# A minibinder against a PqqD family protein

The target, a PqqD family protein from Sphingobacteriaceae: MLNITSKIIRNSDKFLSSSLGNEIVMMNTTNGTYIGLNEVSSNIWNYLENERTVGEIIDLLLNDYDVSRENCEPQTVECLEKMEKQGIIVVL

The starting binder, 89 residues long: QRMITPKERLIAILKLAKEYLSMLPPNATKEIENTKKAIKKLKELIKEEEEKEEEFENEEEEEEELEKVLSKIKGLNFKFIKIYWKKKQ

The predicted pose of the binder on its target:
Amino acid sequence: MLNITSKIIRNSDKFLSSSLGNEIVMMNTTNGTYIGLNEVSSNIWNYLENERTVGEIIDLLLNDYDVSRENCEPQTVECLEKMEKQGIIVVL
Amino acid sequence: QRMITPKERLIAILKLAKEYLSMLPPNATKEIENTKKAIKKLKELIKEEEEKEEEFENEEEEEEELEKVLSKIKGLNFKFIKIYWKKKQ
Repeated sequence: MLNITSKIIRNSDKFLSSSLGNEIVMMNTTNGTYIGLNEVSSNIWNYLENERTVGEIIDLLLNDYDVSRENCEPQTVECLEKMEKQGIIVVL
Repeated sequence: QRMITPKERLIAILKLAKEYLSMLPPNATKEIENTKKAIKKLKELIKEEEEKEEEFENEEEEEEELEKVLSKIKGLNFKFIKIYWKKKQ
């Protein structure tokens, strides 16, 4: 279960990716899944150029987007869980 | 901010599918066959998009349509991970 202190890194080993404006399309070469990231989820991916905690990701999102913390936290956690399920991030 | 078109998204997916095909070992016959079929269908969908003049009212509506279209391609698993928030000015 992810919490605000969980540390997140990219899992870049087995992915092909292509930028598409402010969005990203990825392909997991291990399982053949294609993954589309829209503008907001792509920005989360961009924040992860370096290791970040979930709390740091939330703080960055609150600074960039018109969203309350109450709404941002559960949606960010859900997004990160989807990314982990697809294998594009690793929880340390 | 200019909205990304369905054609542009399909072209990006096609590029990755071709890269993946080139990486497959020769004995991965099922994966090779499935990837080739997906590439063929992606090319057909791109041509159809060139002939369309469809407009969507918002990003969410366009992305939902793309997911429907891509879900019909046998051998292509596509997952969209998305959040809809407005940027601060």

The binder's first helix lies across target L16, L20, V25 and M27. Its strand pairs with the target strand at Y34 and G36, and its tail runs over target V40, Q75 and C79 to the loop at Y65.

All structures and outcomes here are computed, not measured, and real binding may differ. Mutations are always in the binder, and each design is compared with its parent, the best design so far.

## The loops at either end

Q: Does I83T damage predicted binding?

A: It doesn't; binding is stable. Threonine, in the binder's tail, keeps the backbone hydrogen bond to target N38 and the packing on V40. It no longer reaches target C79, a contact that seems dispensable.

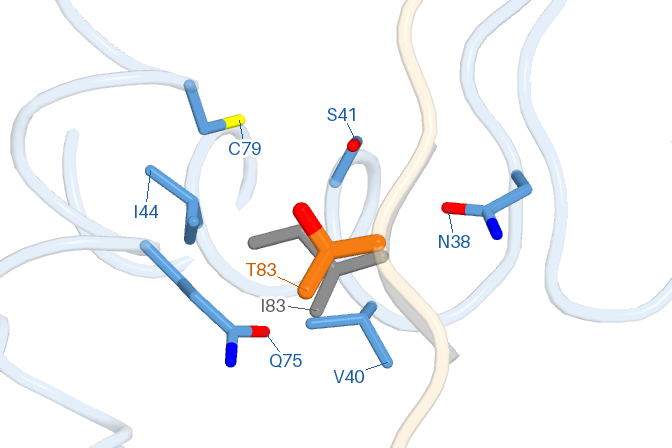
I83T near target N38, V40 and C79, with the old side chain gray, the new one orange and target residues blue. The close-ups each come from a single predicted structure, whose polar contacts are dashed; the text counts only contacts that most of the models share.

Q: Up, down or flat: how does I83L affect predicted binding?

A: Flat. Leucine keeps isoleucine's contacts and adds target Q75, to no evident benefit. I83 stays.

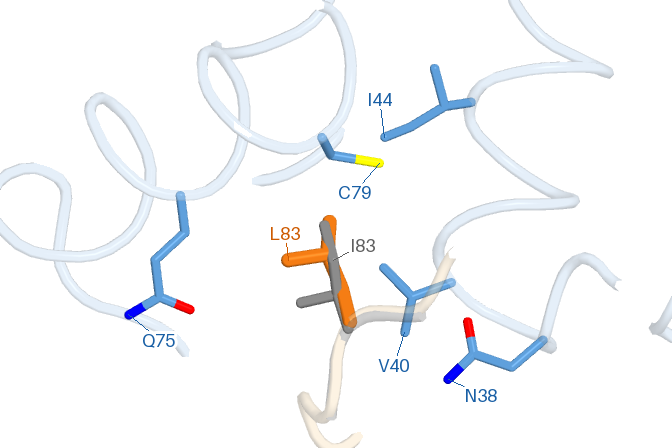
I83L near target V40, Q75 and C79.

Q: In what direction, if any, would Q1E move predicted binding?

A: It stays put. Neither side chain at the binder's N-terminus holds a steady contact, so the new charge has no obvious partner.

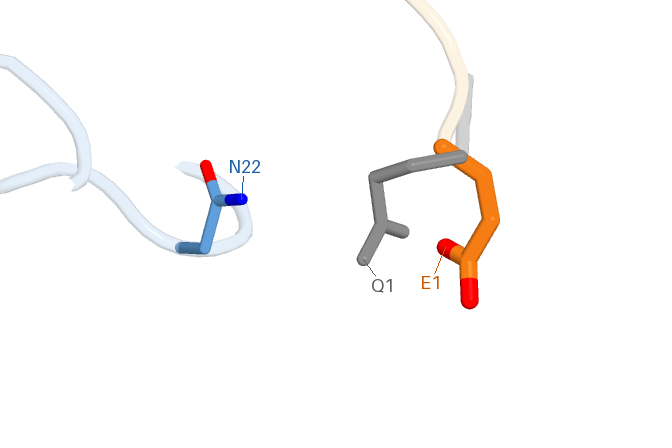
Q1E with target N22.

## The helices and the tail

Q: Is I4W/E63T/W85Q expected to damage binding?

A: It is; binding suffers. Binder W4 adds target G21, and T63 removes a like charge near target E23. In the tail, however, Q85 loses tryptophan's contacts with target L61, C72 and Q75, including a hydrogen bond. Withdrawing a large ring from this mostly nonpolar pocket is a plausible cause, though not an isolated one.

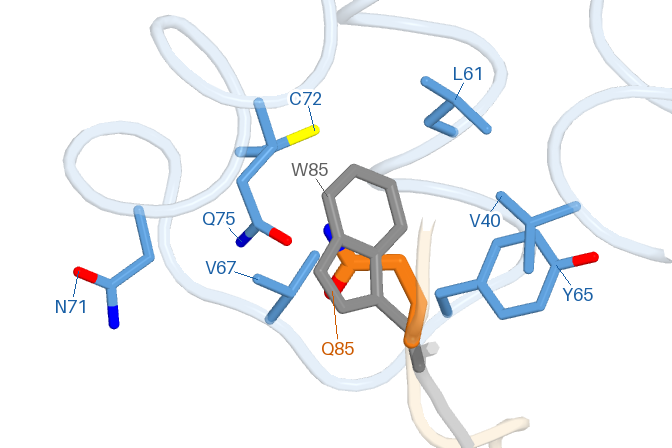
W85Q among target V40, L61, Y65, C72 and Q75.

Q: Is predicted binding up, down or flat with Q1N/Y20F/Y84R?

A: Up, and this becomes the parent. Binder F20, in helix 1, packs on target M27 and T29 as tyrosine does. N1 has no steady contact, and R84 only grazes target N38, as before. The contacts don't explain the gain, and no single mutation can claim it.

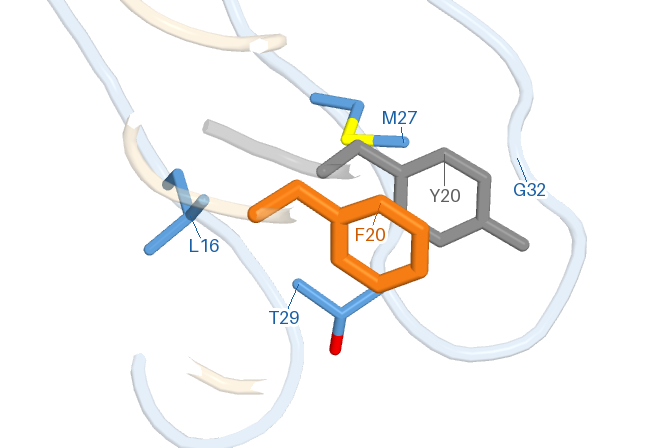
Y20F beside target M27 and T29.

Q: Which way, if any, would I4Q/F20L/K88I move predicted binding?

A: Downward. Binder Q4 loses target E23, and the smaller L20 loses target T29. In the tail, I88 gives up target N63 and a hydrogen bond to the L62 backbone, which its hydrocarbon side chain cannot make. Any of these losses could contribute.

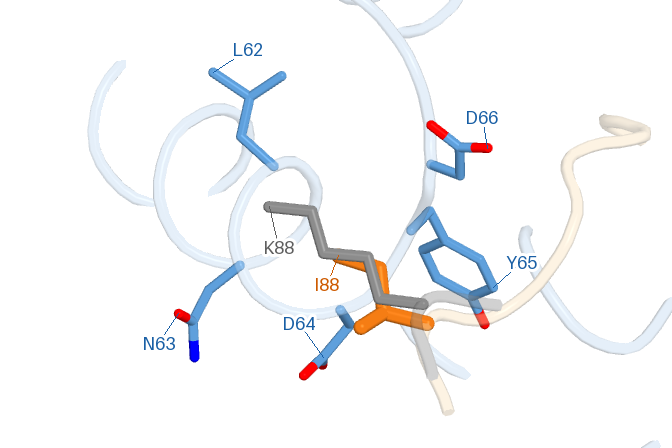
K88I beside target L62 through D66.

## In and around the paired strand

Q: Does K82Y harm predicted binding?

A: It doesn't; binding holds steady. Just past the binder's strand, tyrosine extends the packing from target N38 to G36 and L37. Binder E59 gains a hydrogen bond to target N38, while binder F80 leaves target G36, so the changes may offset each other.

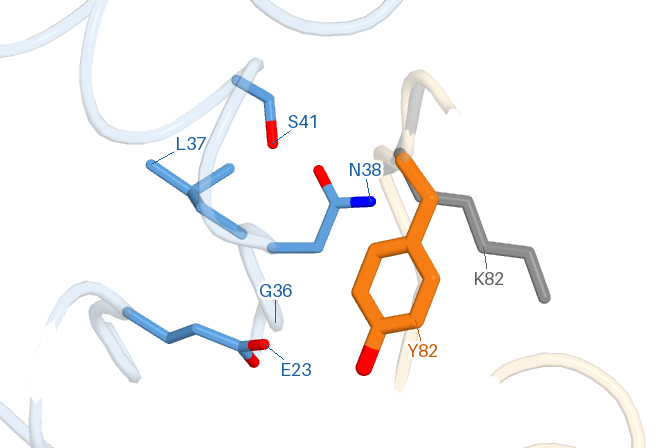
K82Y near target G36, L37 and N38.

Q: Up, down or flat: what is predicted for F20Y/K79E/F80M?

A: Flat. Binder Y20 keeps the same partners. E79 retains the backbone pairing with target Y34 and G36 and adds a hydrogen bond to Q86, while binder M80 adds target L37. Backbone bonds need no particular side chain, which may explain why the charge reversal is tolerated here.

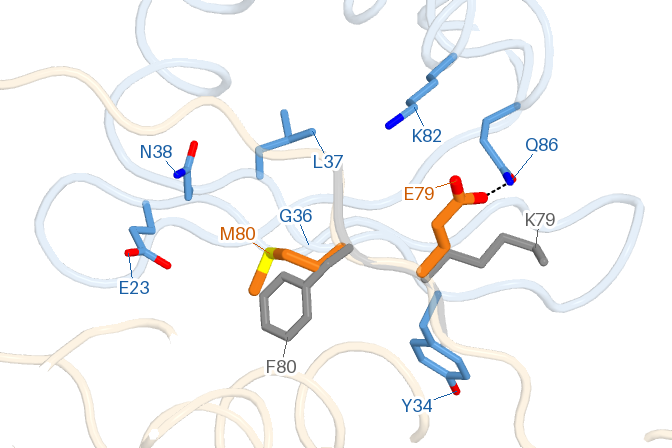
K79E/F80M near target Y34, G36, L37 and Q86.

Q: In what direction, if any, is I13S/F80S/K88Y expected to move binding?

A: Sharply downward. Binder S13 still touches target Y34, but S80 hardly meets target G36, and Y88 loses the hydrogen bond to the target's L62 backbone. Two small polar residues replace large hydrophobic ones, which may loosen both the interface and the binder's fold. The blame cannot be apportioned.

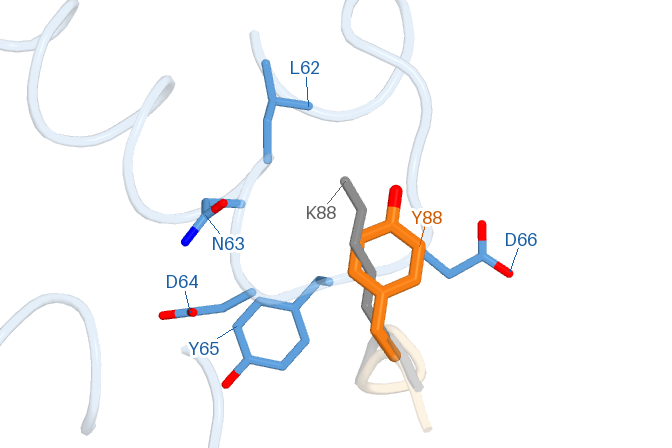
K88Y beside target L62 through D66.

Q: Does N77K damage predicted binding?

A: It doesn't; binding improves, and this is the new parent. At the start of the binder's strand, lysine packs on target T33 and pairs its backbone with Y34, just as asparagine does. The gain belongs to this mutation, but the contacts don't explain it. Lysine's greater ease in a strand is one possibility.

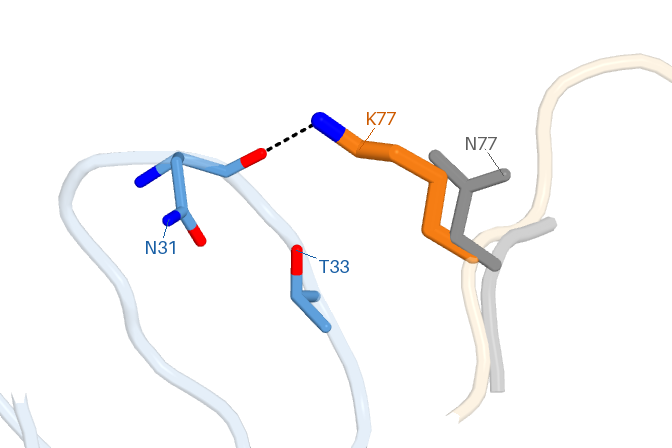
N77K near target N31 and T33.

## The loops and the body of the binder

Q: Does P26K/E53G/W85F send predicted binding up, down or leave it flat?

A: Flat. Binder positions 26 and 53 make no steady contact. F85 loses target L61 and the hydrogen bond to Q75, but still packs on V40, Y65, V67, C72 and Q75. Set beside the glutamine design, this suggests that aromatic bulk matters more than that bond.

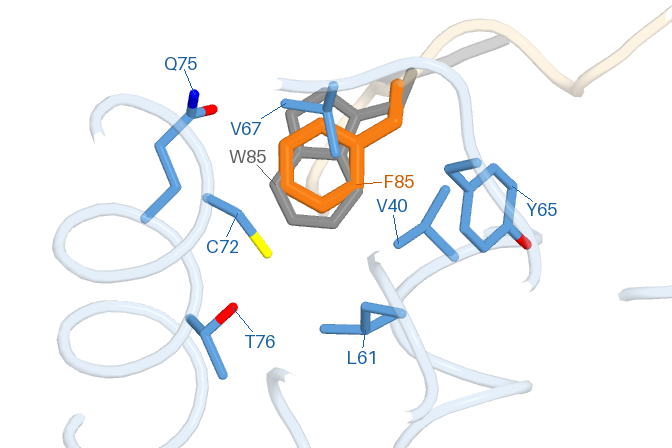
W85F among target V40, Y65, V67, C72 and Q75.

Q: Where, if anywhere, would E59S/L76F/K82L move predicted binding?

A: Nowhere. Binder S59 removes a like charge near target E23, while F76 and L82 keep their partners, target Y34 and N38. Easing that repulsion brings no visible benefit in this combination.

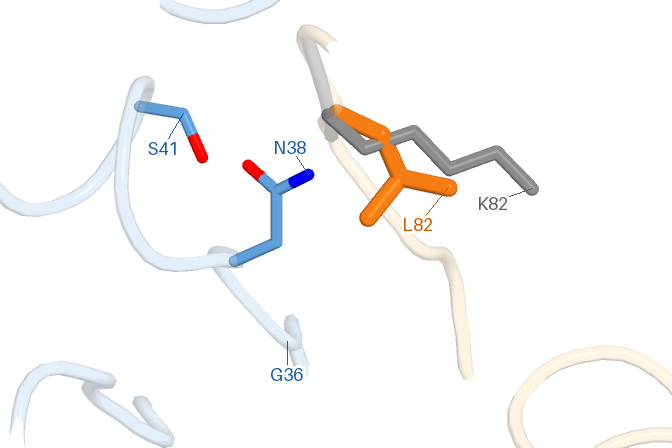
K82L near target G36, N38 and S41.

Q: Is R9F/M23L/I83M predicted to damage binding?

A: It is; binding suffers. In helix 1, F9 gains target V25 but forfeits the salt bridge to E23, and binder L23 stays on target L16. Binder M83 adds target I44, Q75 and a backbone hydrogen bond to S41. The lost salt bridge is a reasonable suspect, but the mutations are not tested apart.

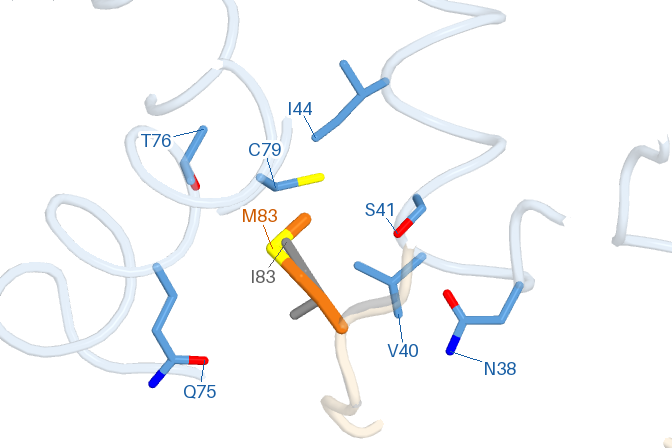
I83M among target V40, S41, I44, Q75 and C79.

Q: Up, down or flat: how does T29S affect predicted binding?

A: Flat. This position in the binder's second helix has no steady target contact, so dropping a methyl group presumably changes little.

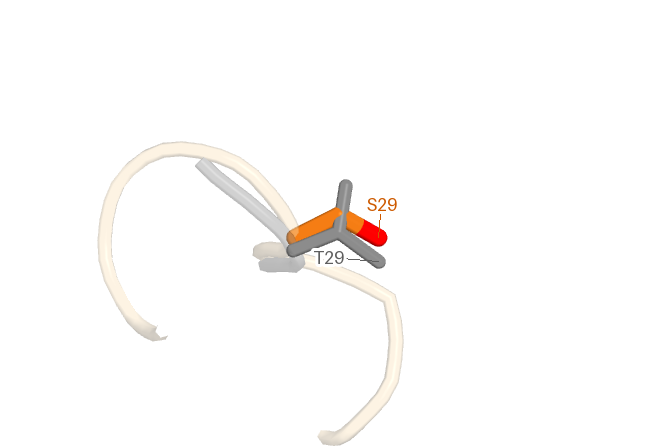
T29S, with no target residue close enough to be drawn.

Q: In what direction, if any, would L76F alone move predicted binding?

A: It stays put. Just before the binder's strand, either residue packs on target Y34. Aliphatic and aromatic side chains seem to serve equally well.

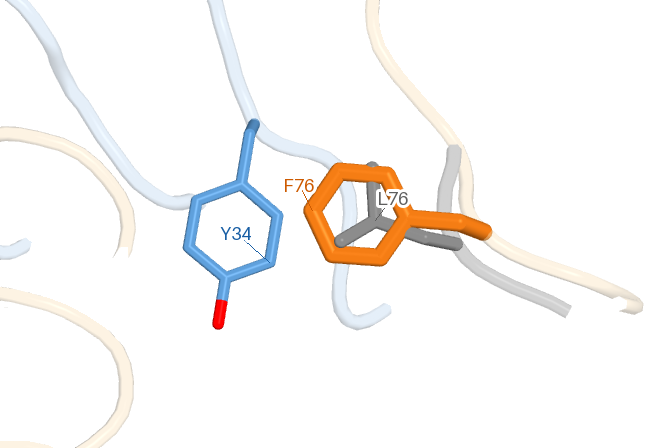
L76F beside target Y34.

## Charged side chains at the rim

Q: Does K15E/F20Y/K87R hurt predicted binding?

A: It doesn't; binding is stable. Binder E15 loses a faint touch on target S18, and R87 keeps the salt bridge to target E39 and the packing on Y65. Binder Y20 again matches phenylalanine's contacts, which argues against crediting Y20F alone for the earlier gain.

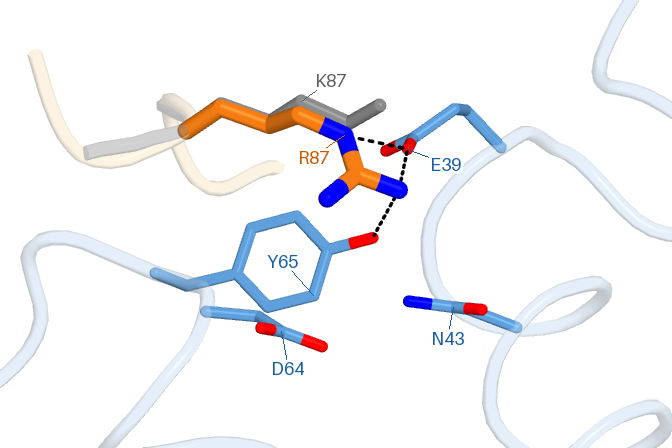
K87R near target E39 and Y65.

Q: Is predicted binding up, down or flat with K88R?

A: Flat. Arginine packs on less of the target loop, but keeps the hydrogen bond to the L62 backbone and adds one to that of Y65. Both isoleucine and tyrosine lose the L62 bond, so a long, flexible donor may suit this spot, although those designs carry other mutations.

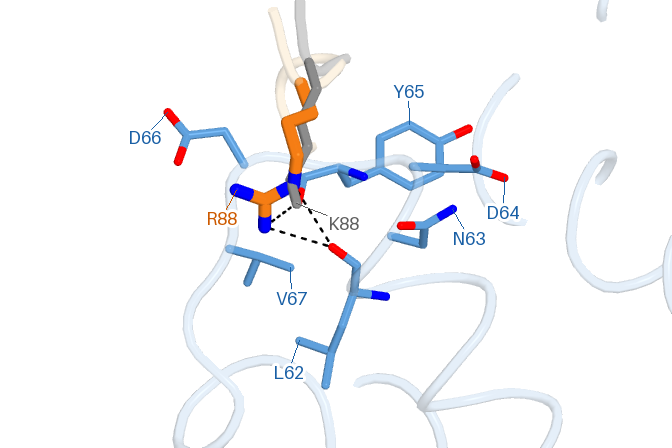
K88R beside target L62, D64 and Y65.

Q: Which way, if any, would K87Q move predicted binding?

A: Neither way. Glutamine replaces the salt bridge to target E39 with a hydrogen bond and still packs on Y65. A neutral polar partner appears sufficient.

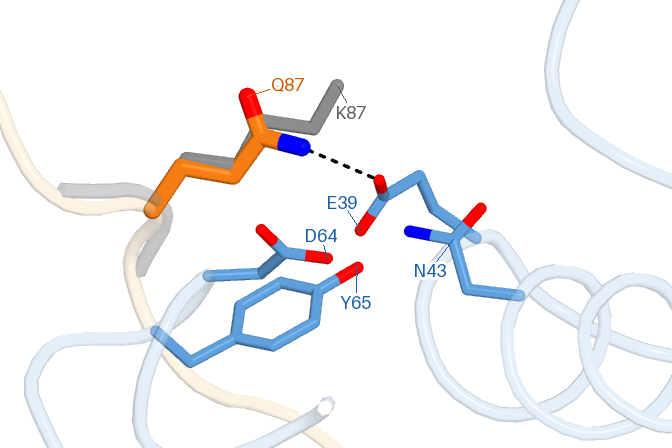
K87Q near target E39 and Y65.

Q: Is E19R expected to damage binding?

A: It isn't; binding is stable. Arginine in helix 1 keeps the packing on target L16 and adds a hydrogen bond to the S17 backbone, perhaps too exposed to water to matter. The parent stands.

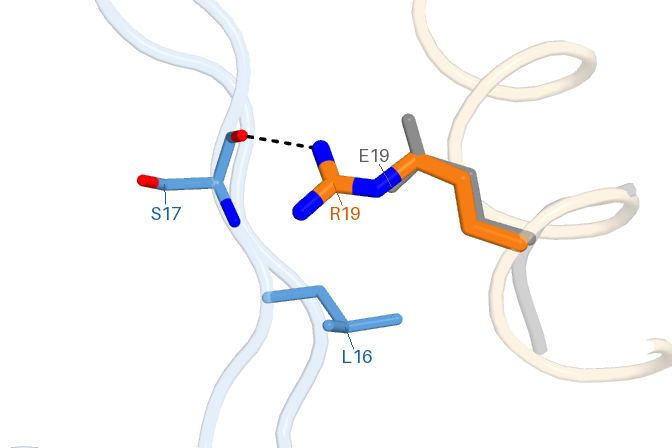
E19R near target L16 and S17.

## What the target wants

The best design carries Q1N/Y20F/N77K/Y84R and is predicted to bind far better than the start, through a confidently modelled and nearly unchanged interface.

Its sequence: NRMITPKERLIAILKLAKEFLSMLPPNATKEIENTKKAIKKLKELIKEEEEKEEEFENEEEEEEELEKVLSKIKGLKFKFIKIRWKKKQ

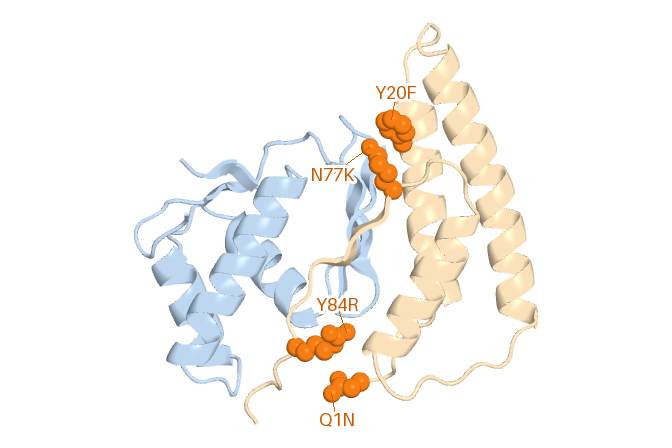
The final complex, with the target pale blue, the binder pale orange and side chains that differ from the start as orange spheres.

The predictions favor a strand whose backbone, at binder 77, 79 and 81, pairs with target Y34, G36 and N38, with lysine preferred over asparagine at 77. They favor hydrophobic bulk at binder 13 and 80 and an aromatic at 20. Binder L16 and I81 pack widely, but are never varied.

In the tail, the predictions favor an aromatic at binder 85 for the pocket around target V40, Y65 and C72, a hydrogen-bond donor at 87 for target E39, and lysine or arginine at 88 for the target's L62 backbone. Binder 83 accepts isoleucine, leucine or threonine.

They disfavor serine at binder 13 and 80, glutamine at 85, and losing the salt bridge from binder R9 to target E23, though each warning comes from a design with several mutations. Extra contacts at the rim do not by themselves improve predicted binding.